Reading a Minibinder on the Neisseria Single-Stranded DNA-Binding Protein, One Mutant at a Time

A tyrosine on a strand is the landmark of this site. Around it, the target offers small glycines, a glutamate and methionine on a helix, and a loop with exposed backbone. The target is the single-stranded DNA-binding protein from Neisseria, which coats and protects unwound DNA. The binder is a 63-residue minibinder that meets it with two helices.

Target sequence: MPYDNTLHLMGFLGSDPEGGYFNDGTAHAKLSLAVNEKRRGRNGEQIEHTEWFSILLREKSAEFAMQYLKKGNCVSVWGSIWSRHFTDKQGSERTLYEVRGNKVKFISAKQSEVSERDTGDGGAAAYLG

Starting binder: SPRLDAQLRELERLAARGDADAANRLFRRMMRTASPSERRRVVNVQQRLWREFRRRRRRAAAQ

This is the structural model for those sequences.
């Protein structure tokens, strides 16, 4: 049976990646990704909402994130969404959705207002993190 | 093992120089050839070096 479980998210890291190595040597990392969404309200006004995603990375993408990414970076993530089920301390069943990233791409250092500059300086805002 | 000891010293040198890509390549080679008992030692060294790298990066970001 055909199926698809793919997503692409682009947004800003809310914190430095957290990660390390499992005992078998596999690298792992977790990103906190803020995706800013805009929609139209009932009266036509523009409403902004930030959706937060927890991105789990492994292997080379985790190493890349741990070495090169930091709070404020804009990144694209490709992966899939998975549910995890667990029982909390009160005995209630909970479902948590997590994104398992298989590719991460650095887009820019930080989304800060910067003056427009000549070609070659267009990424200067990337250094203001 | 003398070979493992030499590889771990090289891993530390690469990390100290900030050559993370070379360090990670060496780490992966070591994990492919290490015995199960050696893997714990190799992972422990790599995790220590990673904690040091993060500490340096946090320090640099605070300036």
């Amino acid at each position: 049976m055909p199926y698809d479980n793919t997503l692409h998210l682009m947004g800003f890291l809310g914190s430095d990646p957290e990660g390390g190595y499992f005992n078998d040597g596999t690298a792992h990392a977790k990103l906190s990704l803020a995706v800013n969404e805009k929609r139209r309200g009932r009266n036509g006004e523009q409403i902004e909402h930030t959706e937060w995603f927890s991105i789990l990375l492994r292997e080379k993408s985790a190493e890349f994130a741990m070495q090169y990414l930091k709070k404020g970076n804009c990144v694209s993530v490709w992966g899939s969404i998975w549910s995890r089920h667990f029982t909390d301390k009160q005995g209630s069943e909970r479902t948590l959705y997590e994104v398992r990233g298989n590719k991460v791409k650095f887009i820019s250092a930080k989304q800060s207002e910067v003056s427009e500059r000549d070609t070659g300086d267009g990424g200067a805002a990337a250094y203001l993190g | 093992s003398p070979r493992l000891d030499a590889q771990l010293r090289e891993l530390e040198r690469l990390a100290a120089r900030g050559d993370a890509d070379a360090a990670n390549r060496l780490f992966r080679r070591m994990m492919r050839t290490a015995s199960p008992s050696e893997r714990r030692r190799v992972v422990n060294v790599q995790q220590r070096l990673w904690r040091e790298f993060r500490r340096r990066r946090r320090r640099a970001a605070a300036q």

The structures are predicted, and each outcome is a computed label read from those predicted interfaces, not a measurement.

The landmark is the target's Tyr21. In the starting model, the binder's Phe27, Gln46, Gln47 and Trp50 all touch it. Phe27 sits on helix 2, beside Arg28, which forms a salt bridge with the target's Glu63. The other three sit on helix 3, where Arg57 also hydrogen-bonds to target backbone. Every mutant below is built on the parent, the best design so far, and replaces it only if it is predicted to be better.

Is the D21E/F27W/M31A/R54G mutant going to bind the target worse?

Prediction: Yes, worse. The parent stays. Before the change, Asp21 hydrogen-bonds to the target's Tyr68 and Phe27 rests on Tyr21 and Gly25, while Met31 and Arg54 make only slight contact. The mutant gives no pose reliable enough to read, so nothing shows which of the four mutations matters. The larger tryptophan may fit poorly beside Gly25, but that is only an inference.

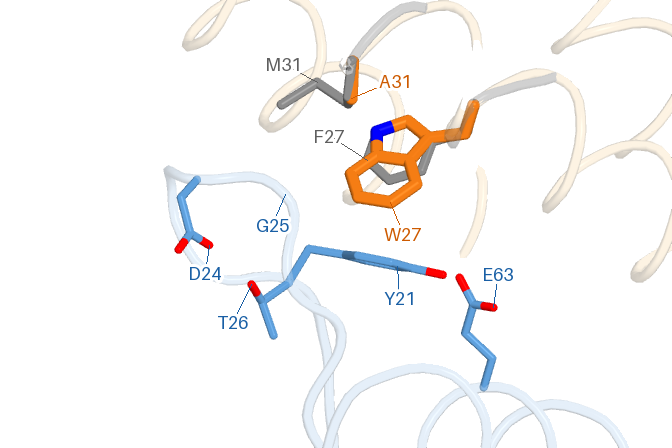
Close-up of F27W and M31A laid onto the earlier design's pose, with old side chains gray, new ones orange and the target's Tyr21, Asp24, Gly25, Thr26 and Glu63 blue. Each close-up shows one of several predicted models, with close polar atoms joined by dashes; the text goes by what most predictions agree on, which may be fewer bonds.

How would you classify the F27L mutant: affinity-enhancing, affinity-reducing or neutral toward the target?

Prediction: Affinity-reducing. The parent is kept. This mutation stands alone, so the loss belongs to position 27. Phe27 lies against the target's Tyr21 and Gly25, and the leucine version has no trustworthy pose to compare. Leucine is still greasy but has no aromatic ring, which probably matters next to a tyrosine.

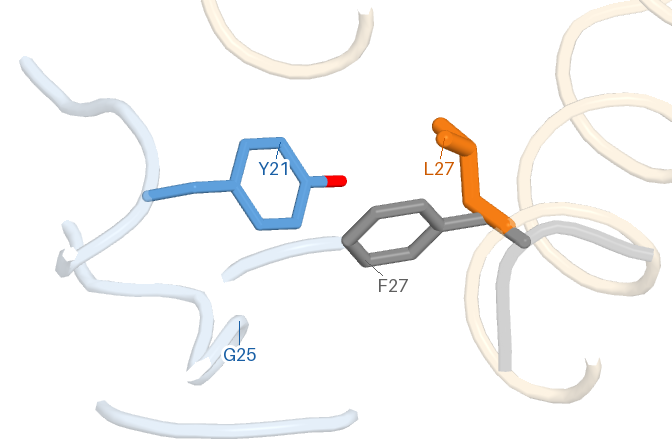
Close-up of F27L laid onto the earlier design's pose, with the target's Tyr21 and Gly25.

Would you expect F27S to help this binder engage the target?

Prediction: No, it should hinder engagement. The parent is unchanged. The same helix 2 position now carries a small, polar side chain in place of the ring that covers the target's Tyr21 and Gly25. Again the model settles on no dependable pose. Serine has neither the bulk nor the greasiness to replace phenylalanine, a likely reason for the loss.

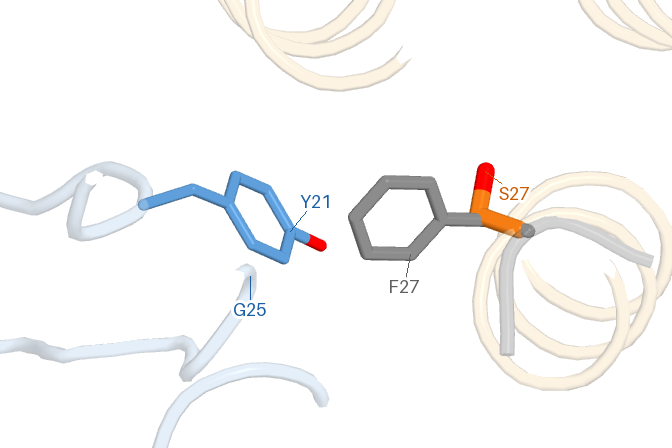
Close-up of F27S laid onto the earlier design's pose, with the target's Tyr21 and Gly25.

Is the M31A/Q46I/Q47E/F53N mutant going to bind the target worse?

Prediction: Yes, worse. The parent remains. In it, Gln46 and Gln47 both lie on the target's Tyr21, the first hydrogen-bonding to the tyrosine and the second to its backbone. Phe53 covers Gln67, and Met31 only grazes the target. No reliable pose survives the four mutations. Isoleucine cannot make Gln46's side-chain hydrogen bond, which may contribute, but the blame cannot be divided.

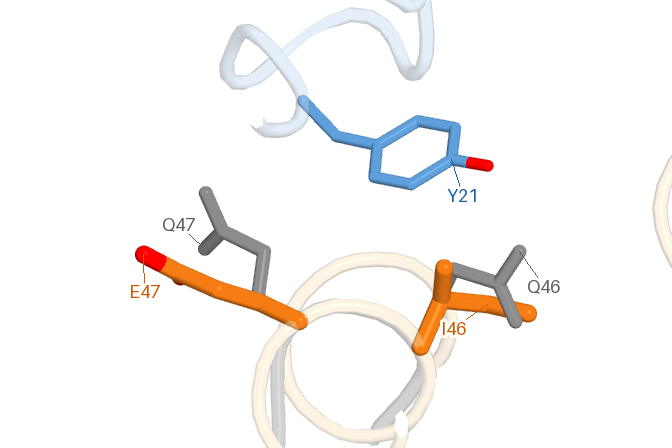
Close-up of Q46I and Q47E laid onto the earlier design's pose, with the target's Tyr21.

How would you classify the N24F/F27Q/V43I/Q47S mutant: affinity-enhancing, affinity-reducing or neutral?

Prediction: Affinity-reducing. The parent holds its place. There, Asn24 on helix 2 sits against the target's Glu63, Phe27 against Tyr21 and Gly25, and Gln47 on Tyr21, while Val43 on helix 3 has only light contact. The mutant's pose is too uncertain to interpret. Replacing Phe27's ring with a polar amide is a plausible contributor, though the other three mutations came with it.

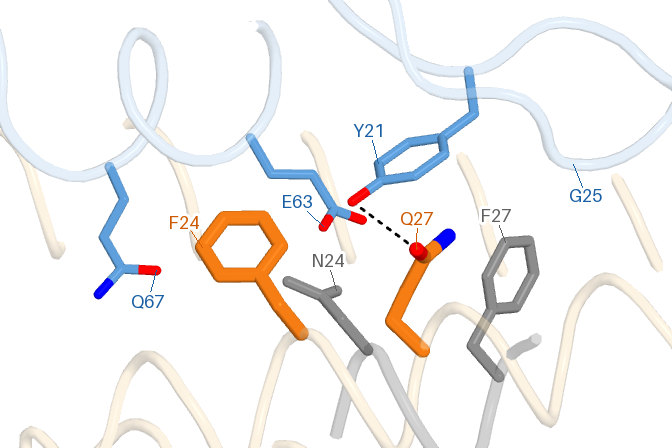
Close-up of N24F and F27Q, with the target's Tyr21, Gly25, Glu63 and Gln67.

Would you expect A20T/D21L/F27E/R54M to help this binder engage the target?

Prediction: No, it should hinder engagement. The parent carries on. Before the change, Ala20 touches the target's Gln67, Asp21 hydrogen-bonds to Tyr68 and Phe27 covers Tyr21 and Gly25. Arg54 does little. With all four replaced, the predicted complex has no pose worth trusting. Leucine cannot keep Asp21's hydrogen bond, and glutamate puts a charge where a greasy ring was; either could hurt, and the model does not separate them.

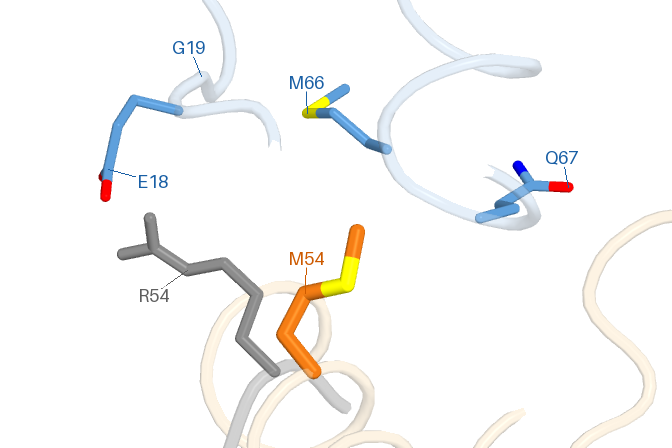
Close-up of R54M laid onto the earlier design's pose, with the target's Glu18, Gly19, Met66 and Gln67.

Is the R57F mutant going to bind the target worse?

Prediction: No, about equally. With no gain, the parent stays. Arg57, on helix 3, hydrogen-bonds to the backbone of the target's Met66 and Leu69. Phenylalanine cannot do that, and it finds no lasting contact of its own. The pose shifts, however, and the binder's Met31 comes to rest on Gly25. That new contact may offset part of the loss.

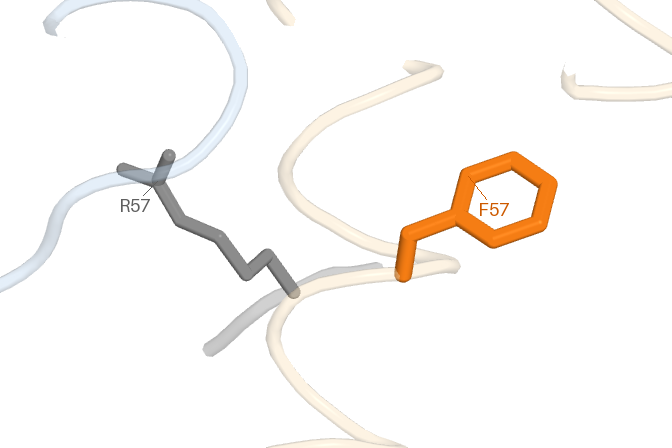
Close-up of R57F, with the old binder laid onto the new pose and no target residue close enough to be drawn.

How would you classify the N24I mutant: affinity-enhancing, affinity-reducing or neutral toward the target?

Prediction: Affinity-enhancing. N24I is carried forward and becomes the new parent. Asn24 and its replacement both lie against the target's Glu63, so the partner does not change. Elsewhere, the binder's Gln47 now also touches Gly20. Isoleucine is greasier than asparagine and gives up less by being buried, which is a reasonable inference for the gain.

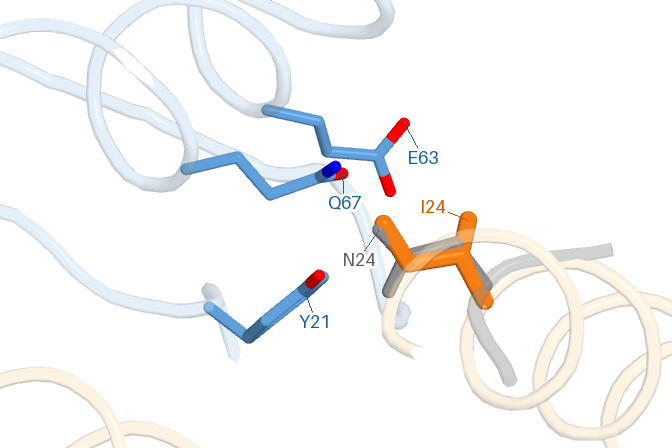
Close-up of N24I, with the target's Tyr21, Glu63 and Gln67.

Would you expect F27V/R28Y/R54M/R57G to help this binder engage the target?

Prediction: No, it should hinder engagement. The N24I parent stands. Val27 keeps Tyr21 but loses Gly25. Tyr28 gives up Arg28's salt bridge with Glu63, though it gains several contacts, including hydrogen bonds to the backbone of the target's Gly20 and His28. Met54 and Gly57 lose the backbone hydrogen bonds their arginines made. The whole pose differs, so the likely cost of those lost polar contacts cannot be assigned to one mutation.

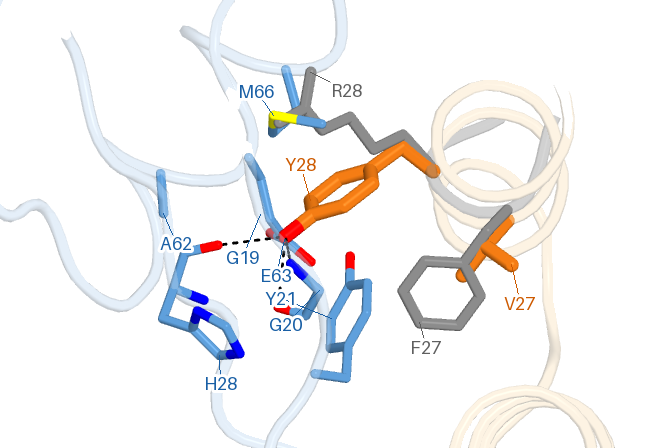
Close-up of F27V and R28Y, with the old binder laid onto the new pose and the target's Gly19, Gly20, Tyr21, His28, Ala62, Glu63 and Met66.

Is the Q47N mutant going to bind the target worse?

Prediction: No, better, and by a large margin. Q47N joins N24I in the new parent. Asn47 keeps the hydrogen bond to the backbone of the target's Tyr21 and lies on Tyr21 rather than Gly20. Other contacts are lost: Gln46's hydrogen bond to Tyr21 and Arg57's to the backbone of Leu69. Asparagine is the same amide on a shorter arm, which may suit this tight spot, but the contacts alone do not explain so large a gain.

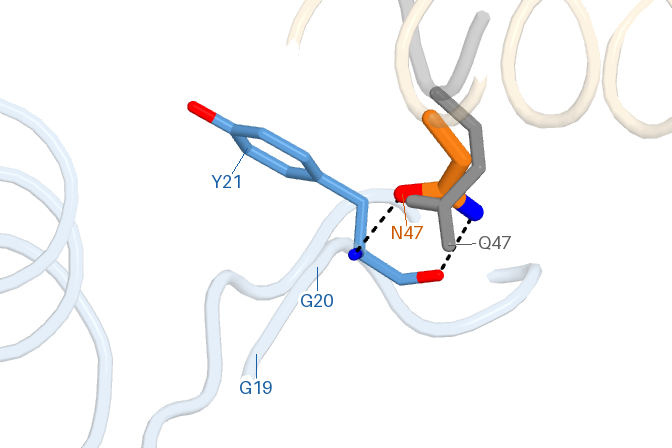
Close-up of Q47N, with the target's Gly19, Gly20 and Tyr21.

How would you classify the T33V/V42I/Q46M/W50L mutant: affinity-enhancing, affinity-reducing or neutral?

Prediction: Neutral. The parent is not replaced. Positions 33 and 42 have no steady target contact before or after. Met46 still lies on the target's Tyr21, as Gln46 did, and Leu50 keeps Trp50's contacts with Tyr21 and Met66 but drops Gln67. Arg57 regains a backbone hydrogen bond to Leu69 while Arg54 loses one to Pro17. Greasy replacements seem able to hold most of this surface.

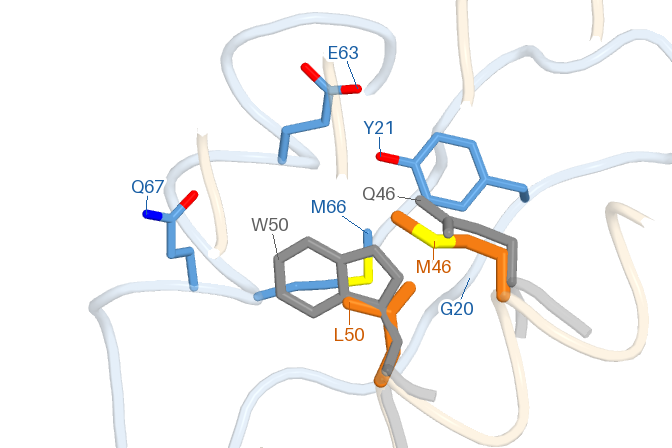
Close-up of Q46M and W50L, with the target's Gly20, Tyr21, Glu63, Met66 and Gln67.

Would you expect R39K to help this binder engage the target?

Prediction: No, engagement seems unaffected. The parent continues. Residue 39, at the start of helix 3, has only a slight brush with the target's Asn23, whether it is arginine or lysine. Arg54 loses its hydrogen bond to the backbone of Pro17, without a visible penalty. The positive charge is preserved, which fits the flat result.

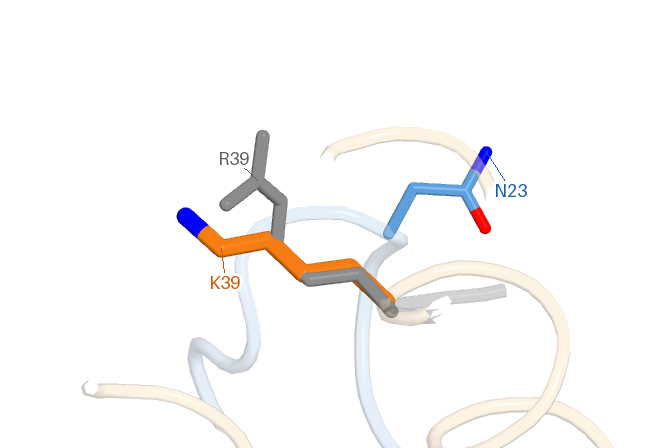
Close-up of R39K, with the target's Asn23.

Is the A20I/A22G/W50M/R54M mutant going to bind the target worse?

Prediction: No, better. All four mutations are carried forward with N24I and Q47N. Ile20 stays on the target's Gln67 with a larger greasy surface, and the binder's Ile24 now reaches Gln67 too. Met50 keeps Met66 but leaves Tyr21 and Gln67. Met54 also stays on Met66, giving up Arg54's backbone hydrogen bonds. Position 22 touches nothing. More greasy contact around Gln67 may help, but the gain belongs to the set.

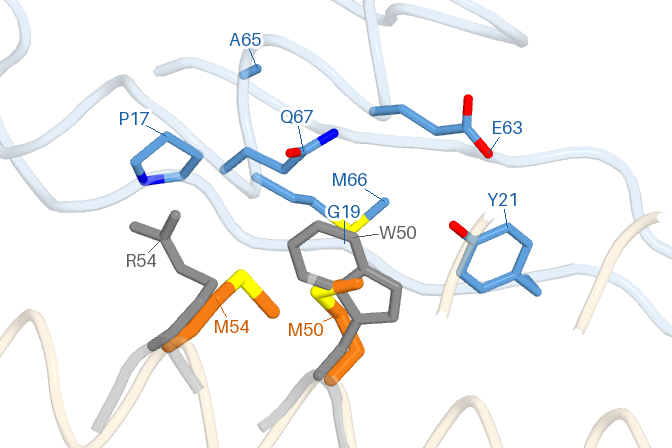
Close-up of W50M and R54M, with the target's Pro17, Gly19, Tyr21, Glu63, Ala65, Met66 and Gln67.

How would you classify the D21S mutant: affinity-enhancing, affinity-reducing or neutral toward the target?

Prediction: Neutral. The parent is retained. In this parent, Asp21 only skims the target's Gln67 and Tyr68. Serine forms a hydrogen bond to Gln67, yet the predicted outcome does not move. Perhaps one polar contact adds little here; the model offers no fuller explanation.

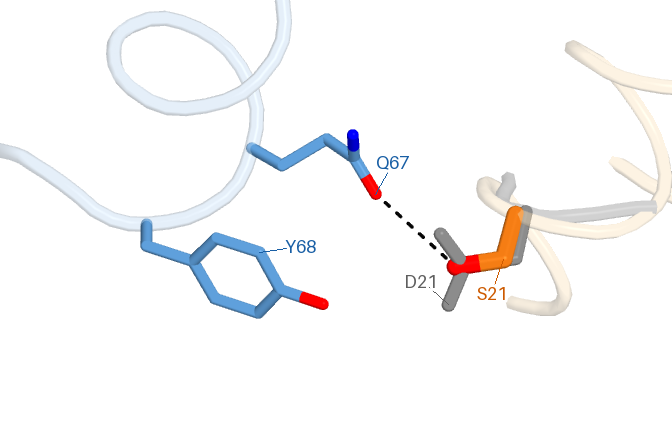
Close-up of D21S, with the target's Gln67 and Tyr68.

Would you expect R39K, now placed in the improved parent, to help this binder engage the target?

Prediction: No, engagement seems unaffected. The parent keeps arginine. As in the earlier background, residue 39 has just a faint contact with the target's Asn23, and lysine reproduces it. One positive side chain replaces another at a spot with little to lose, so a flat result is unsurprising.

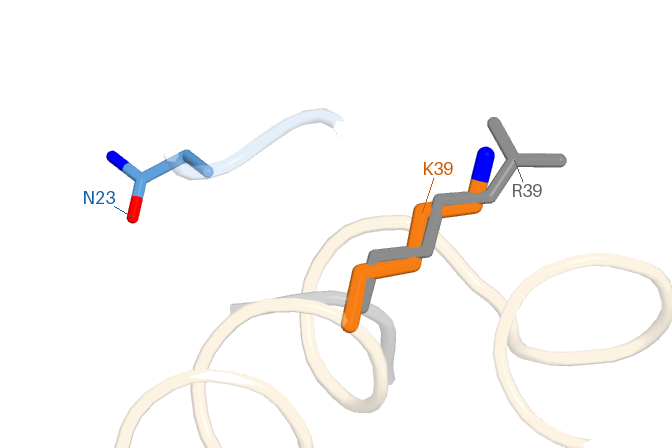
Close-up of R39K, with the target's Asn23.

Is the R39T/N47L/R57Q/R58E mutant going to bind the target worse?

Prediction: Yes, far worse. The parent stays in place. In it, Asn47 hydrogen-bonds to the backbone of the target's Tyr21, Arg57 does the same along residues 66 to 69, and Arg58 lies on Asp16. The mutant has no pose solid enough to read. Leucine cannot make Asn47's side-chain hydrogen bond, and glutamate would place a negative charge near Asp16. Both are likely burdens, but their shares are unknown.

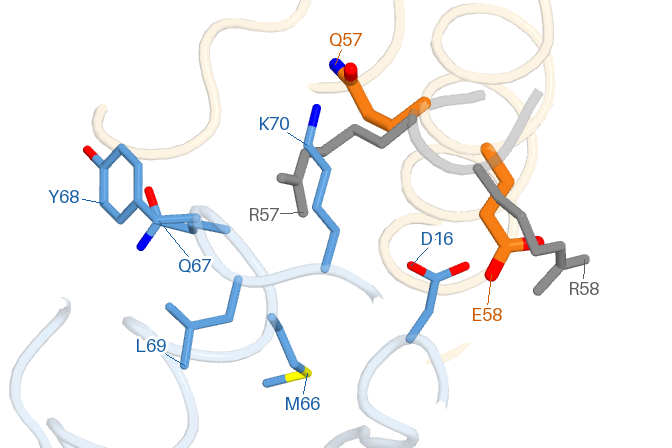
Close-up of R57Q and R58E laid onto the earlier design's pose, with the target's Asp16, Met66, Gln67, Tyr68, Leu69 and Lys70.

How would you classify the F27M mutant: affinity-enhancing, affinity-reducing or neutral toward the target?

Prediction: Affinity-reducing, strongly so. The parent keeps its phenylalanine. This single mutation has a readable pose: Met27 only just meets the target's Tyr21 and loses Gly25. Asp21 gains hydrogen bonds to Gln67 and Tyr68, and Met50 moves onto Tyr21, yet these do not rescue the prediction. Methionine is greasy and fairly large, so the missing aromatic ring is the likelier problem.

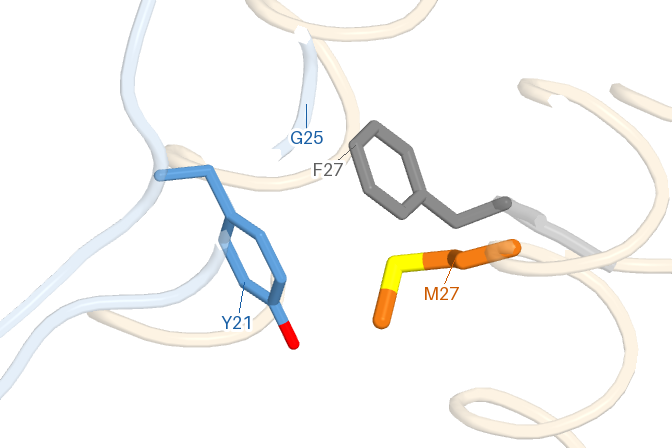
Close-up of F27M, with the target's Tyr21 and Gly25.

Would you expect F53W to help this binder engage the target?

Prediction: No, engagement seems unaffected. The parent is left alone. Phe53, on helix 3, rests on the target's Gln67. Trp53 meets the same residue through a hydrogen bond to its backbone. Both side chains are large and aromatic, which may be why one substitutes for the other without a predicted change.

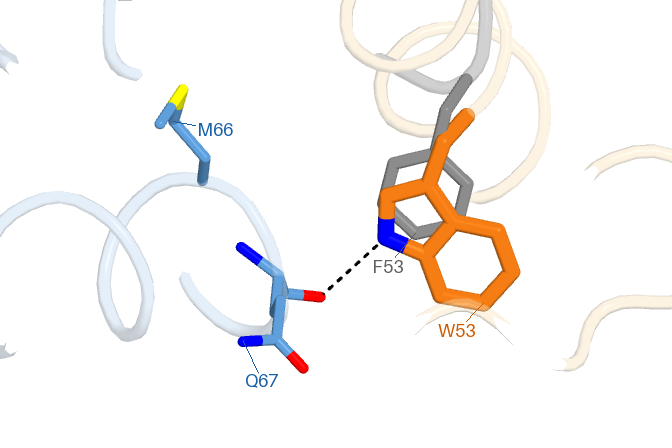
Close-up of F53W, with the target's Met66 and Gln67.

Is the A61P mutant going to bind the target worse?

Prediction: No, about equally. The parent remains the best design. Ala61, near the end of helix 3, sits against the target's Lys70, and proline weakens that to a marginal contact. The small contact lost at the binder's tail probably carries little weight.

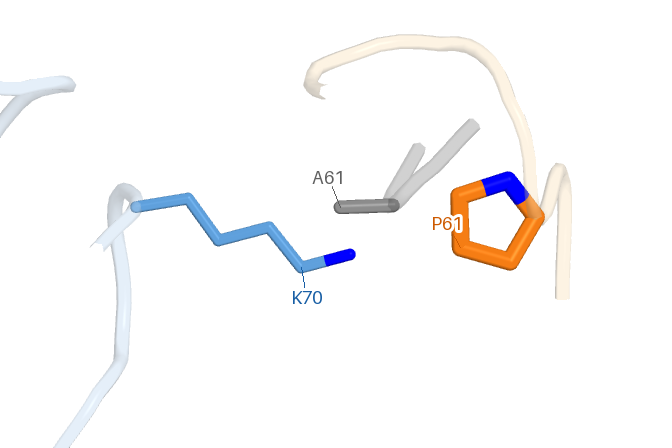
Close-up of A61P, with the old binder laid onto the new pose and the target's Lys70.

The best design overall therefore carries A20I, A22G, N24I, Q47N, W50M and R54M, and is predicted to be far better than the starting binder.

Final binder: SPRLDAQLRELERLAARGDIDGAIRLFRRMMRTASPSERRRVVNVQNRLMREFMRRRRRAAAQ

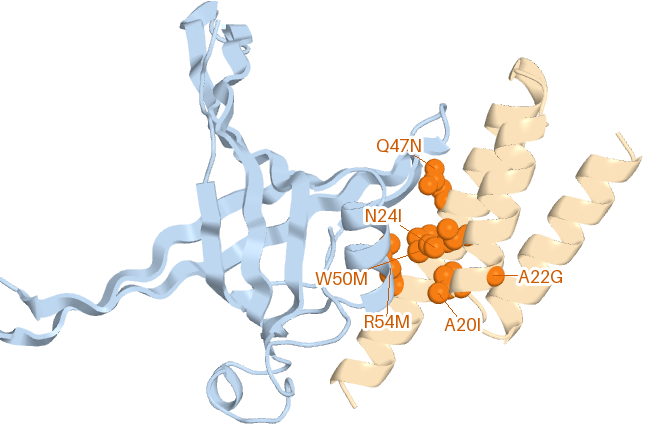
The whole final complex, with the target pale blue, the binder pale orange and the side chains that differ from the start shown as orange spheres.

What does this target want from a binder? Above all, the predictions favor phenylalanine at position 27, against the target's Tyr21 and Gly25. Leucine, serine and methionine each lose there on their own. Valine, glutamine, glutamate and tryptophan appear only in losing combinations, so their separate costs are less certain.

Position 47 favors a short amide. Asparagine is the clear gain, while glutamate, serine and leucine occur only in losing sets. At position 24, isoleucine beats asparagine; phenylalanine was tried only in a losing group. Isoleucine at 20 and methionine at 50 and 54 suit the surface formed by Gln67 and Met66, but they arrived together with A22G, so no one of them can claim the gain. Position 53 accepts either phenylalanine or tryptophan.

Charge deserves care. Arg28 pairs with the target's Glu63 and Arg58 lies by Asp16, so keeping both positive is sensible, although each was changed only alongside other mutations. Arg57 makes many backbone hydrogen bonds in the final model. Losing it alone was neutral in the starting design, but its loss was never tested alone in the final one. Positions 21, 39 and 61 tolerate the single changes tried and offer little leverage. What the predictions favor, in short, is an aromatic ring on Tyr21, a compact amide beside it, greasy side chains toward Met66 and Gln67, and no negative charge brought up to Glu63 or Asp16.